A nanobody against a PqqD family protein: design review

The target is a PqqD family protein from an Oscillospiraceae bacterium, and the binder is a nanobody. Residues are numbered sequentially along each chain.

Target sequence: MRRKHMKRNENYILRQVADEYILVPLTSDFDFNGIIALNEVGKEIYDLLPQVASQEELIERLYATFDAPREEITADAEGFLAALREEKILLD

Starting nanobody, the first template: QVQLQESGGGLVQAGGSLRLSCAVSGSNFRINGMGWYRQAPGKQREFVASIHSFAMRIYRDSVKGRFTISRDNAKNTVYLQMNSLKPEDTAVYYCNAKVFTDDRLGEADNYWGQGTQVTVSS

In silico complex, binder last:
Amino acid sequence: MRRKHMKRNENYILRQVADEYILVPLTSDFDFNGIIALNEVGKEIYDLLPQVASQEELIERLYATFDAPREEITADAEGFLAALREEKILLD
Amino acid sequence: QVQLQESGGGLVQAGGSLRLSCAVSGSNFRINGMGWYRQAPGKQREFVASIHSFAMRIYRDSVKGRFTISRDNAKNTVYLQMNSLKPEDTAVYYCNAKVFTDDRLGEADNYWGQGTQVTVSS
């Protein structure tokens, strides 16, 4: 049985430009007012999204990776995921 | 009640720099995202830049590489560093924040500052 994963909008691709990671829409039909830039940690979270089934699993992966309090990791992940959902980059 | 206060606008020659600040105050709020819009006379308000979390920034195409948005979470303050300014950047700059002020329903409300004038002379 196939494991369900968090779903990214397939009309975006991630490209590195200098020390930033830019989400580039594949079609002009997704034109919105900006160029979306992620930092290194944002790129790492973005890459993990298709590998996890839930926000809780994402937080567990991040907690295993970063030397930070779980409350800080949780708040940061929640805020970032909310931003991705608002821009329709993360599709639930 | 949430309030936004902008500062840092002014008159500057083309090629110059300005740094705008926007502080959010109030109680029982959580910021989802903050950003800057601008409006020149006779034009519609347009998006400039936003910061949605520690990890994600969005820029209008025409300002990417010249403007940098940043945030100091301890002060609930967002900054817009504007470099290589052009006369076309002349506008009133408005701070915007998307804020959860009530945990009911989980909806964020938009709050706006009063605006700060930026004038870039040639």

Every structure and every change in binding described here comes from a computer model judging predicted complexes; nothing was measured.

Should I58Q be made, recognition of the target is predicted to deteriorate badly. I58 sits in CDR2, where its side chain lies against the target's G34, I36 and E87. Q58 keeps only I36. Nearby, the binder's F54 and A55 both lose their backbone hydrogen bonds to the target's N39, while S53 picks up a bond to the backbone of D76. Glutamine is similar in length to isoleucine but polar, so the likely problem is an amide placed where a greasy side chain suits the surface better. The template keeps I58.

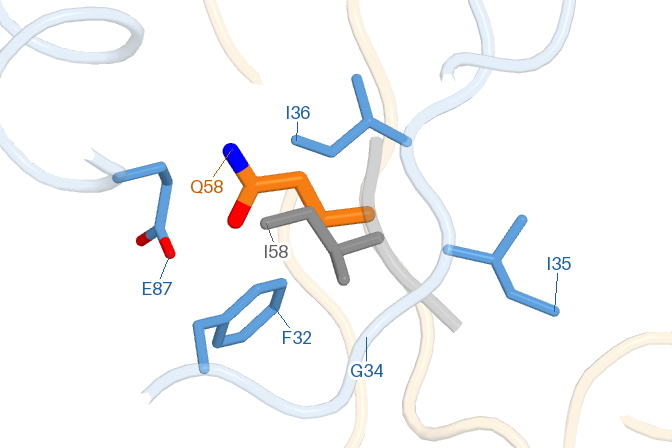
Close-up of I58Q, with the old side chain in gray, the new one in orange and the target's F32, G34, I35, I36 and E87 in blue. These views use one predicted model apiece and draw its polar contacts as dashes; the discussion ignores those that don't recur across predictions.

Y59H: binding is predicted to deteriorate sharply versus the template. Y59, also in CDR2, pairs backbone to backbone with the target's I35, and H59 keeps that pairing. The visible losses are next door: F54 and A55 again let go of N39, and F54 leaves V41 for I45. Histidine is smaller and more polar than tyrosine, which may unsettle the loop, but the contacts at position 59 itself do not show why. Y59 stays.

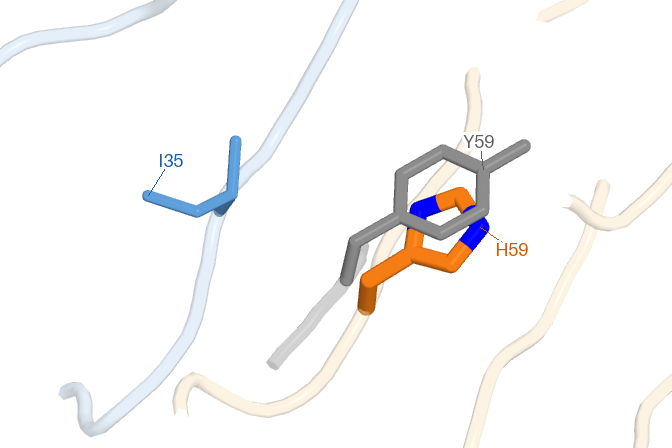
Close-up of Y59H beside the target's I35.

For this binder, S53G is predicted to help binding, by a plain margin. S53 is a CDR2 residue whose small side chain rests on the target's F80. G53 has no side chain and only grazes D76. Elsewhere M56 gains contact with L84, while I58 gives up G34 and E87 and keeps I36. That is a mixed exchange, and the contacts do not really account for the gain; glycine's lack of bulk may let the loop settle more comfortably. The mutation is carried forward, and the template now has G53.

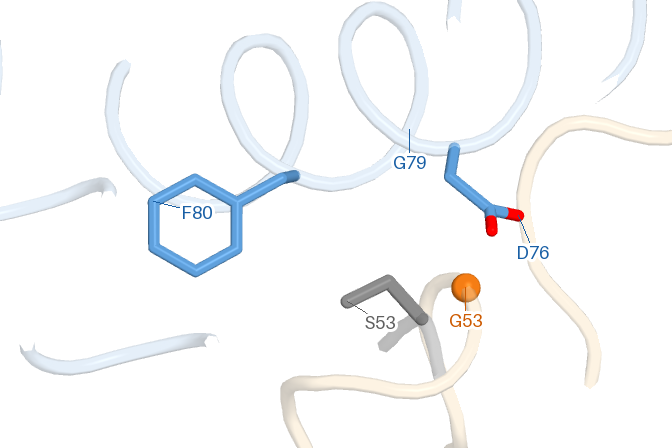
Close-up of S53G near the target's D76, G79 and F80.

Should the binder carry K98E, its affinity for the target is predicted to fall steeply. K98 is in CDR3 and forms a salt bridge with the target's E86. E98 puts a negative charge close to that same glutamate, so an attraction probably becomes a repulsion. No other contact changes, which makes charge the natural explanation. K98 remains in the template.

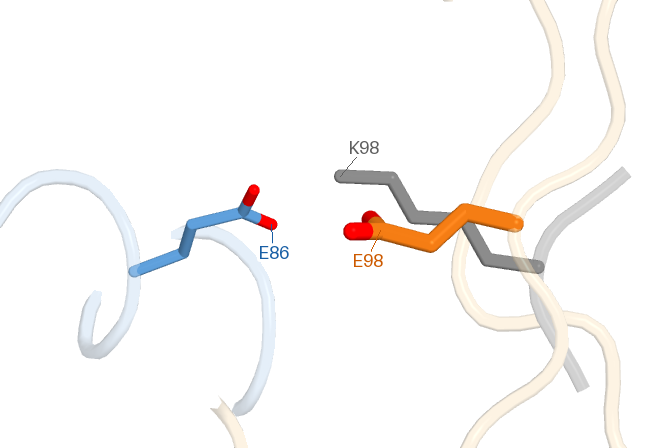
Close-up of K98E facing the target's E86.

M56L makes the nanobody bind the target no differently, according to the model. M56 reaches from CDR2 into a greasy patch on the target made of I36, L38, F80, A83 and L84. L56 touches exactly the same five residues. Both side chains are uncharged, greasy and of similar size, so the patch plausibly accepts either one. With no predicted gain, the mutation is not adopted, and M56 stays for now.

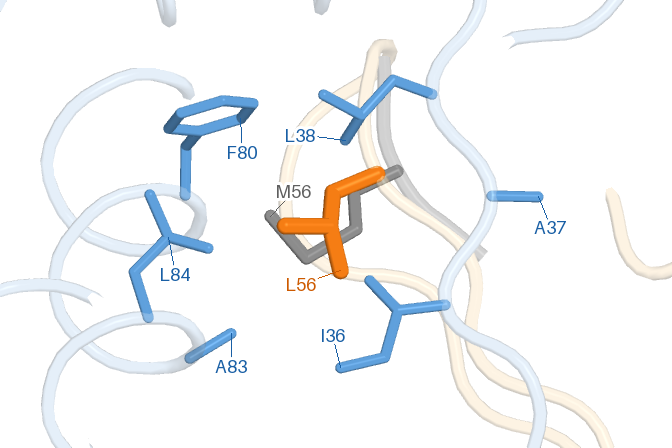
Close-up of M56L with the target's I36, A37, L38, F80, A83 and L84.

Swapping in Y59S is predicted to leave the nanobody a weaker binder of the target. S59 holds the backbone pairing with I35, just as Y59 does. Around it, R57 takes over the salt bridge to the target's E20 that K64 had made, D61 gains a backbone pairing with N33, and F54 loses V41. Serine removes nearly all of the tyrosine side chain, and that loss of bulk may matter, although the tyrosine shows no side-chain contact of its own to lose. The template is unchanged.

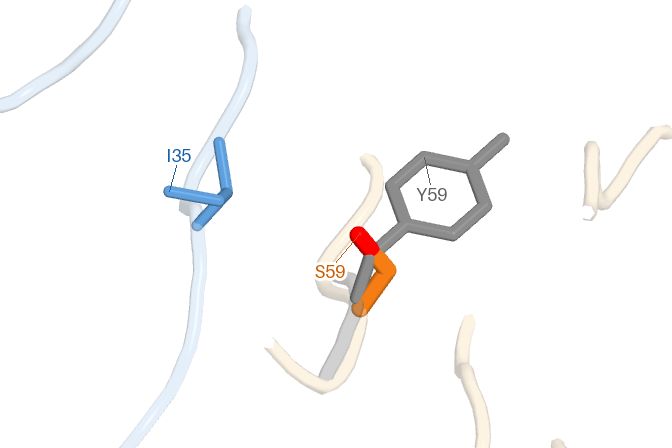
Close-up of Y59S beside the target's I35.

Should I58Y and Y59F be made together, recognition of the target is predicted to deteriorate greatly. In the template, I58 lies on the target's I36 and Y59 pairs with I35 through its backbone. In the double mutant the model finds no reliable placement for either Y58 or F59, so there are no new contacts to interpret. A bulky ring at 58 may be hard to fit, but this pair alone cannot say which mutation does the harm. Neither is kept.

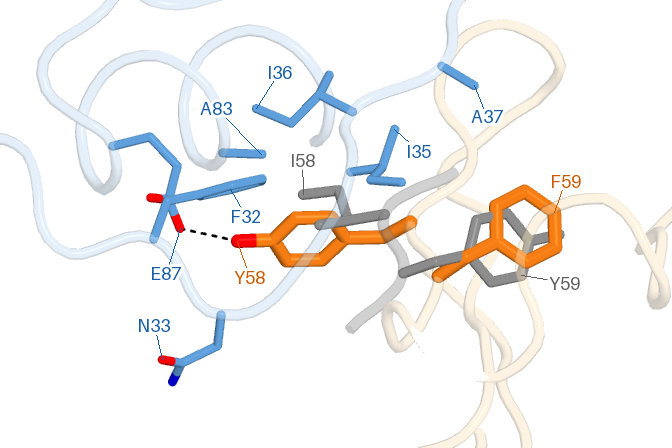
Close-up of I58Y and Y59F with the target's F32, N33, I35, I36, A37, A83 and E87.

Y59M: binding is predicted to be worse than the template's. M59 preserves the backbone pairing with I35 once more. The salt bridge to the target's E20 again passes from K64 to R57, D61 pairs with N33, and N32 gains contact with G79. On paper that is no poorer a set of contacts, so they do not explain the loss. Methionine is long and greasy but not aromatic, which suggests that bulk alone does not replace the tyrosine. Y59 stays in place.

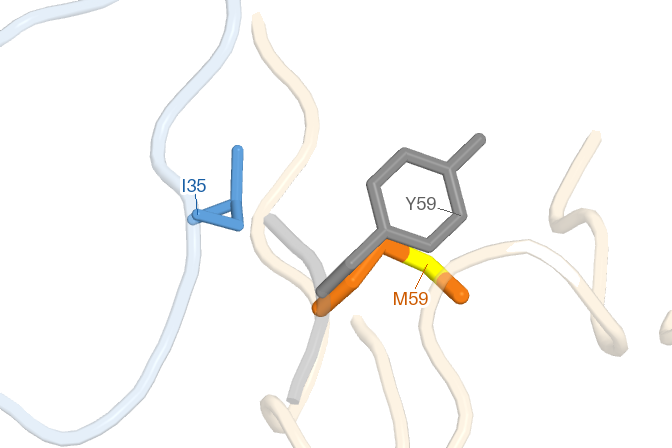
Close-up of Y59M beside the target's I35.

For this binder, M56Y is predicted to hinder binding severely. M56 fills the patch formed by the target's I36, L38, F80, A83 and L84. With Y56 the model cannot place the residue reliably, and so offers no trustworthy contacts. Tyrosine is larger and more rigid than methionine and carries a polar hydroxyl; a poor fit in this greasy patch is the likely reason. The template retains M56.

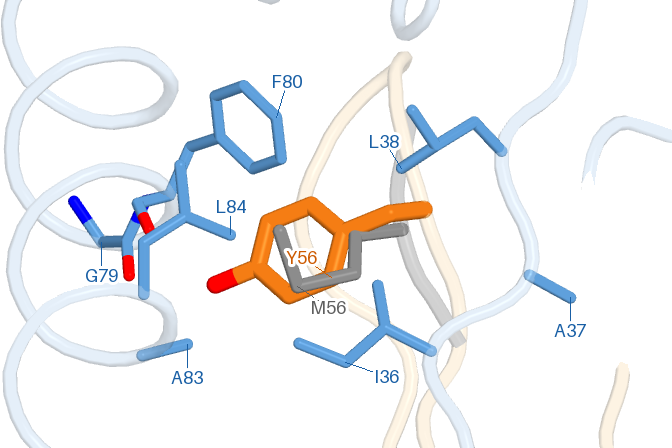
Close-up of M56Y with the target's I36, A37, L38, G79, F80, A83 and L84.

Should the binder carry N32H and G53H, its affinity for the target is predicted to fall far. N32, in CDR1, only brushes the target's A75, E78 and G79, and G53 only grazes D76. Both histidines make more contact: H32 lies on G79 and A82, while H53 reaches A75, D76 and G79 and hydrogen-bonds to D76. In the same model, F54 and A55 lose their backbone bonds to N39. The added bulk may push the loop away from that anchor, though the two mutations cannot be told apart. The template keeps N32 and G53.

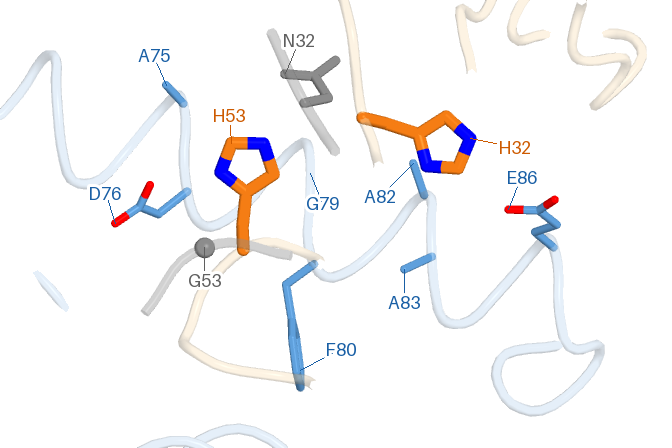
Close-up of N32H and G53H with the target's A75, D76, G79, F80, A82, A83 and E86.

I58Y makes the nanobody bind the target much worse, the model predicts. This is the earlier double mutant without its change at 59. I58 rests on the target's I36, whereas Y58 again has no dependable placement. I58Y is therefore enough by itself for a large predicted loss, probably because the ring is too big or too polar for the site. What Y59F does alone remains unknown. I58 stays.

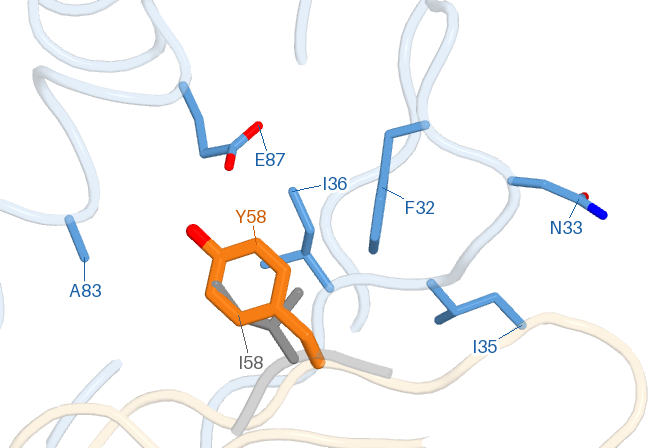
Close-up of I58Y with the target's F32, N33, I35, I36, A83 and E87.

Swapping in M56L and R57M together is predicted to leave the nanobody a stronger binder of the target, by a plain margin. L56 covers the same five residues as M56. R57 pairs backbone to backbone with the target's A37; M57 keeps that pairing and also lays its side chain on A37. Because M56L made no difference alone on this same template, the gain seems to depend on R57M, either by itself or in combination with L56. Trading a charged side chain for a greasy one plausibly suits this surface. Both mutations enter the template.

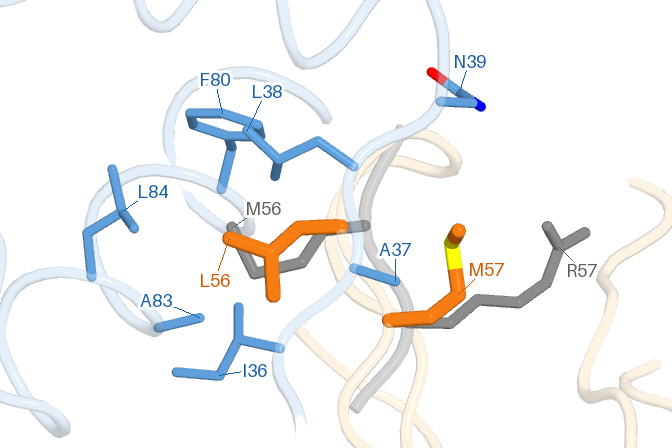
Close-up of M56L and R57M with the target's I36, A37, L38, N39, F80, A83 and L84.

Should I58L be made, recognition of the target is predicted to continue essentially unaltered. I58 touches the target's I36; L58 touches I36, F32 and E87. F47 also reaches F32, and M57 reaches L38 and N39, but L56 loses I36. Leucine and isoleucine are equally greasy and the same size, so a near tie is unsurprising, and the extra contacts bring no predicted benefit. The template keeps I58.

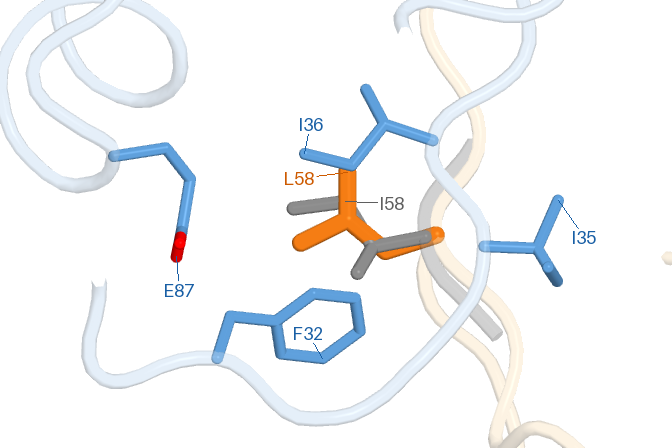
Close-up of I58L with the target's F32, I35, I36 and E87.

M57Y with Y59D: binding is predicted to deteriorate drastically versus the template. Y57 gains contact with the target's I36, A83 and E87, and its side chain hydrogen-bonds to the backbone of A83, but the backbone pairing with A37 is gone. D59 has no lasting contact with the target, so the pairing with I35 goes too. Losing both backbone pairings is a likely cause, though the two mutations are not separated. M57 and Y59 both stay.

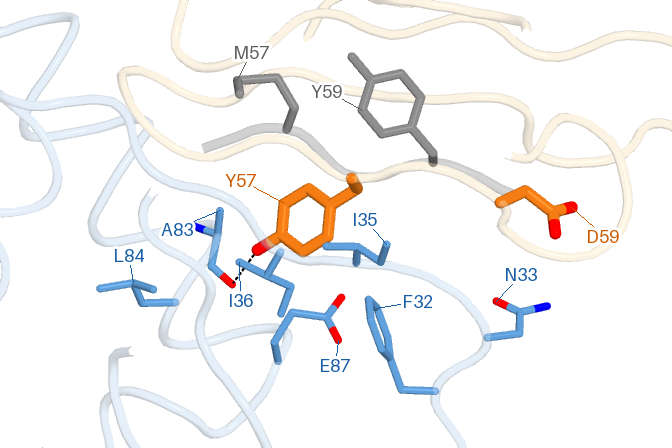
Close-up of M57Y and Y59D, with the old binder laid onto the new pose, near the target's F32, N33, I35, I36, A83, L84 and E87.

For this binder, F54I and F100L together are predicted to help binding, again plainly. In CDR2, I54 keeps what F54 had: a backbone hydrogen bond to the target's N39 and contact with D76. In CDR3, F100 has no lasting contact with the target, and L100 only skims E78. N32 gains contact with G79. These changes are too small to explain the improvement, and nothing shows which mutation matters more. Both are carried forward.

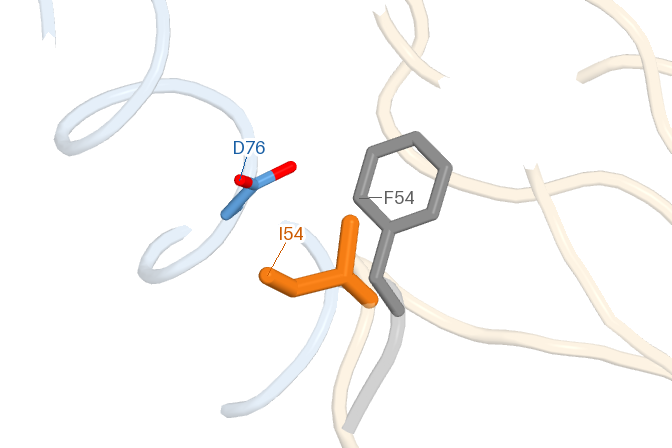
Close-up of F54I near the target's D76.

Should the binder carry I58L, its affinity for the target is predicted to hold steady, now on the newer template. I58 lies on the target's F32 and I36; L58 adds E87, and F47 adds F32, while L56 again gives up I36. The gains and the loss may roughly cancel, as they seemed to before. I58 is retained.

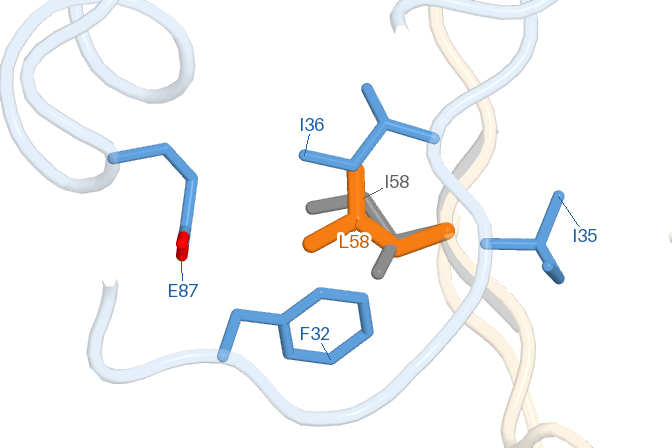
Close-up of I58L on the newer template, with the target's F32, I35, I36 and E87.

The overall best design is therefore the template carrying S53G, F54I, M56L, R57M and F100L, predicted to bind far better than the starting nanobody.

Final nanobody: QVQLQESGGGLVQAGGSLRLSCAVSGSNFRINGMGWYRQAPGKQREFVASIHGIALMIYRDSVKGRFTISRDNAKNTVYLQMNSLKPEDTAVYYCNAKVLTDDRLGEADNYWGQGTQVTVSS

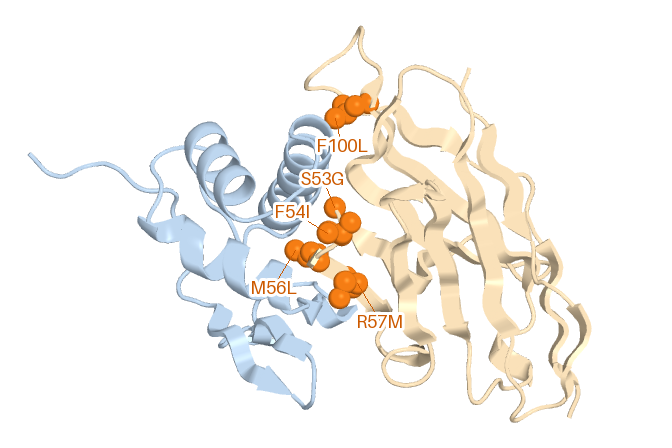
The whole final complex, with the target in pale blue, the binder in pale orange and the side chains that differ from the start as orange spheres.

What this target wants, as far as the predictions go, is a CDR2 that lies along its strand from I35 to N39 with greasy side chains facing it. Backbone pairings from A55, M57 and Y59 to N39, A37 and I35 hold the loop there, and mutants that lose some of them fare much worse. Position 56 favors a flexible, greasy side chain, methionine or leucine, over the patch of I36, L38, F80, A83 and L84; tyrosine is predicted to fail. Position 58 favors isoleucine or leucine, and both glutamine and tyrosine are costly. At 57, methionine looks better than arginine, while tyrosine was tried only alongside Y59D. Position 59 favors tyrosine: histidine, serine and methionine all lose although the backbone pairing survives, for reasons the contacts leave open.

Glycine is favored over serine at 53, and histidine there is doubtful, having been tried only with N32H. Isoleucine at 54 and leucine at 100 are favored as a pair, not individually proven. Around the edges, the target's acidic residues call for positive charge: K98 meets E86, K64 meets E20 and, in the final model, R30 meets E78. Of these only K98 was tested, and reversing its charge is predicted to be very costly. The predictions favor keeping the greasy center, the backbone pairings and these lysines, and avoiding polar or oversized side chains at the center and negative charge facing E86.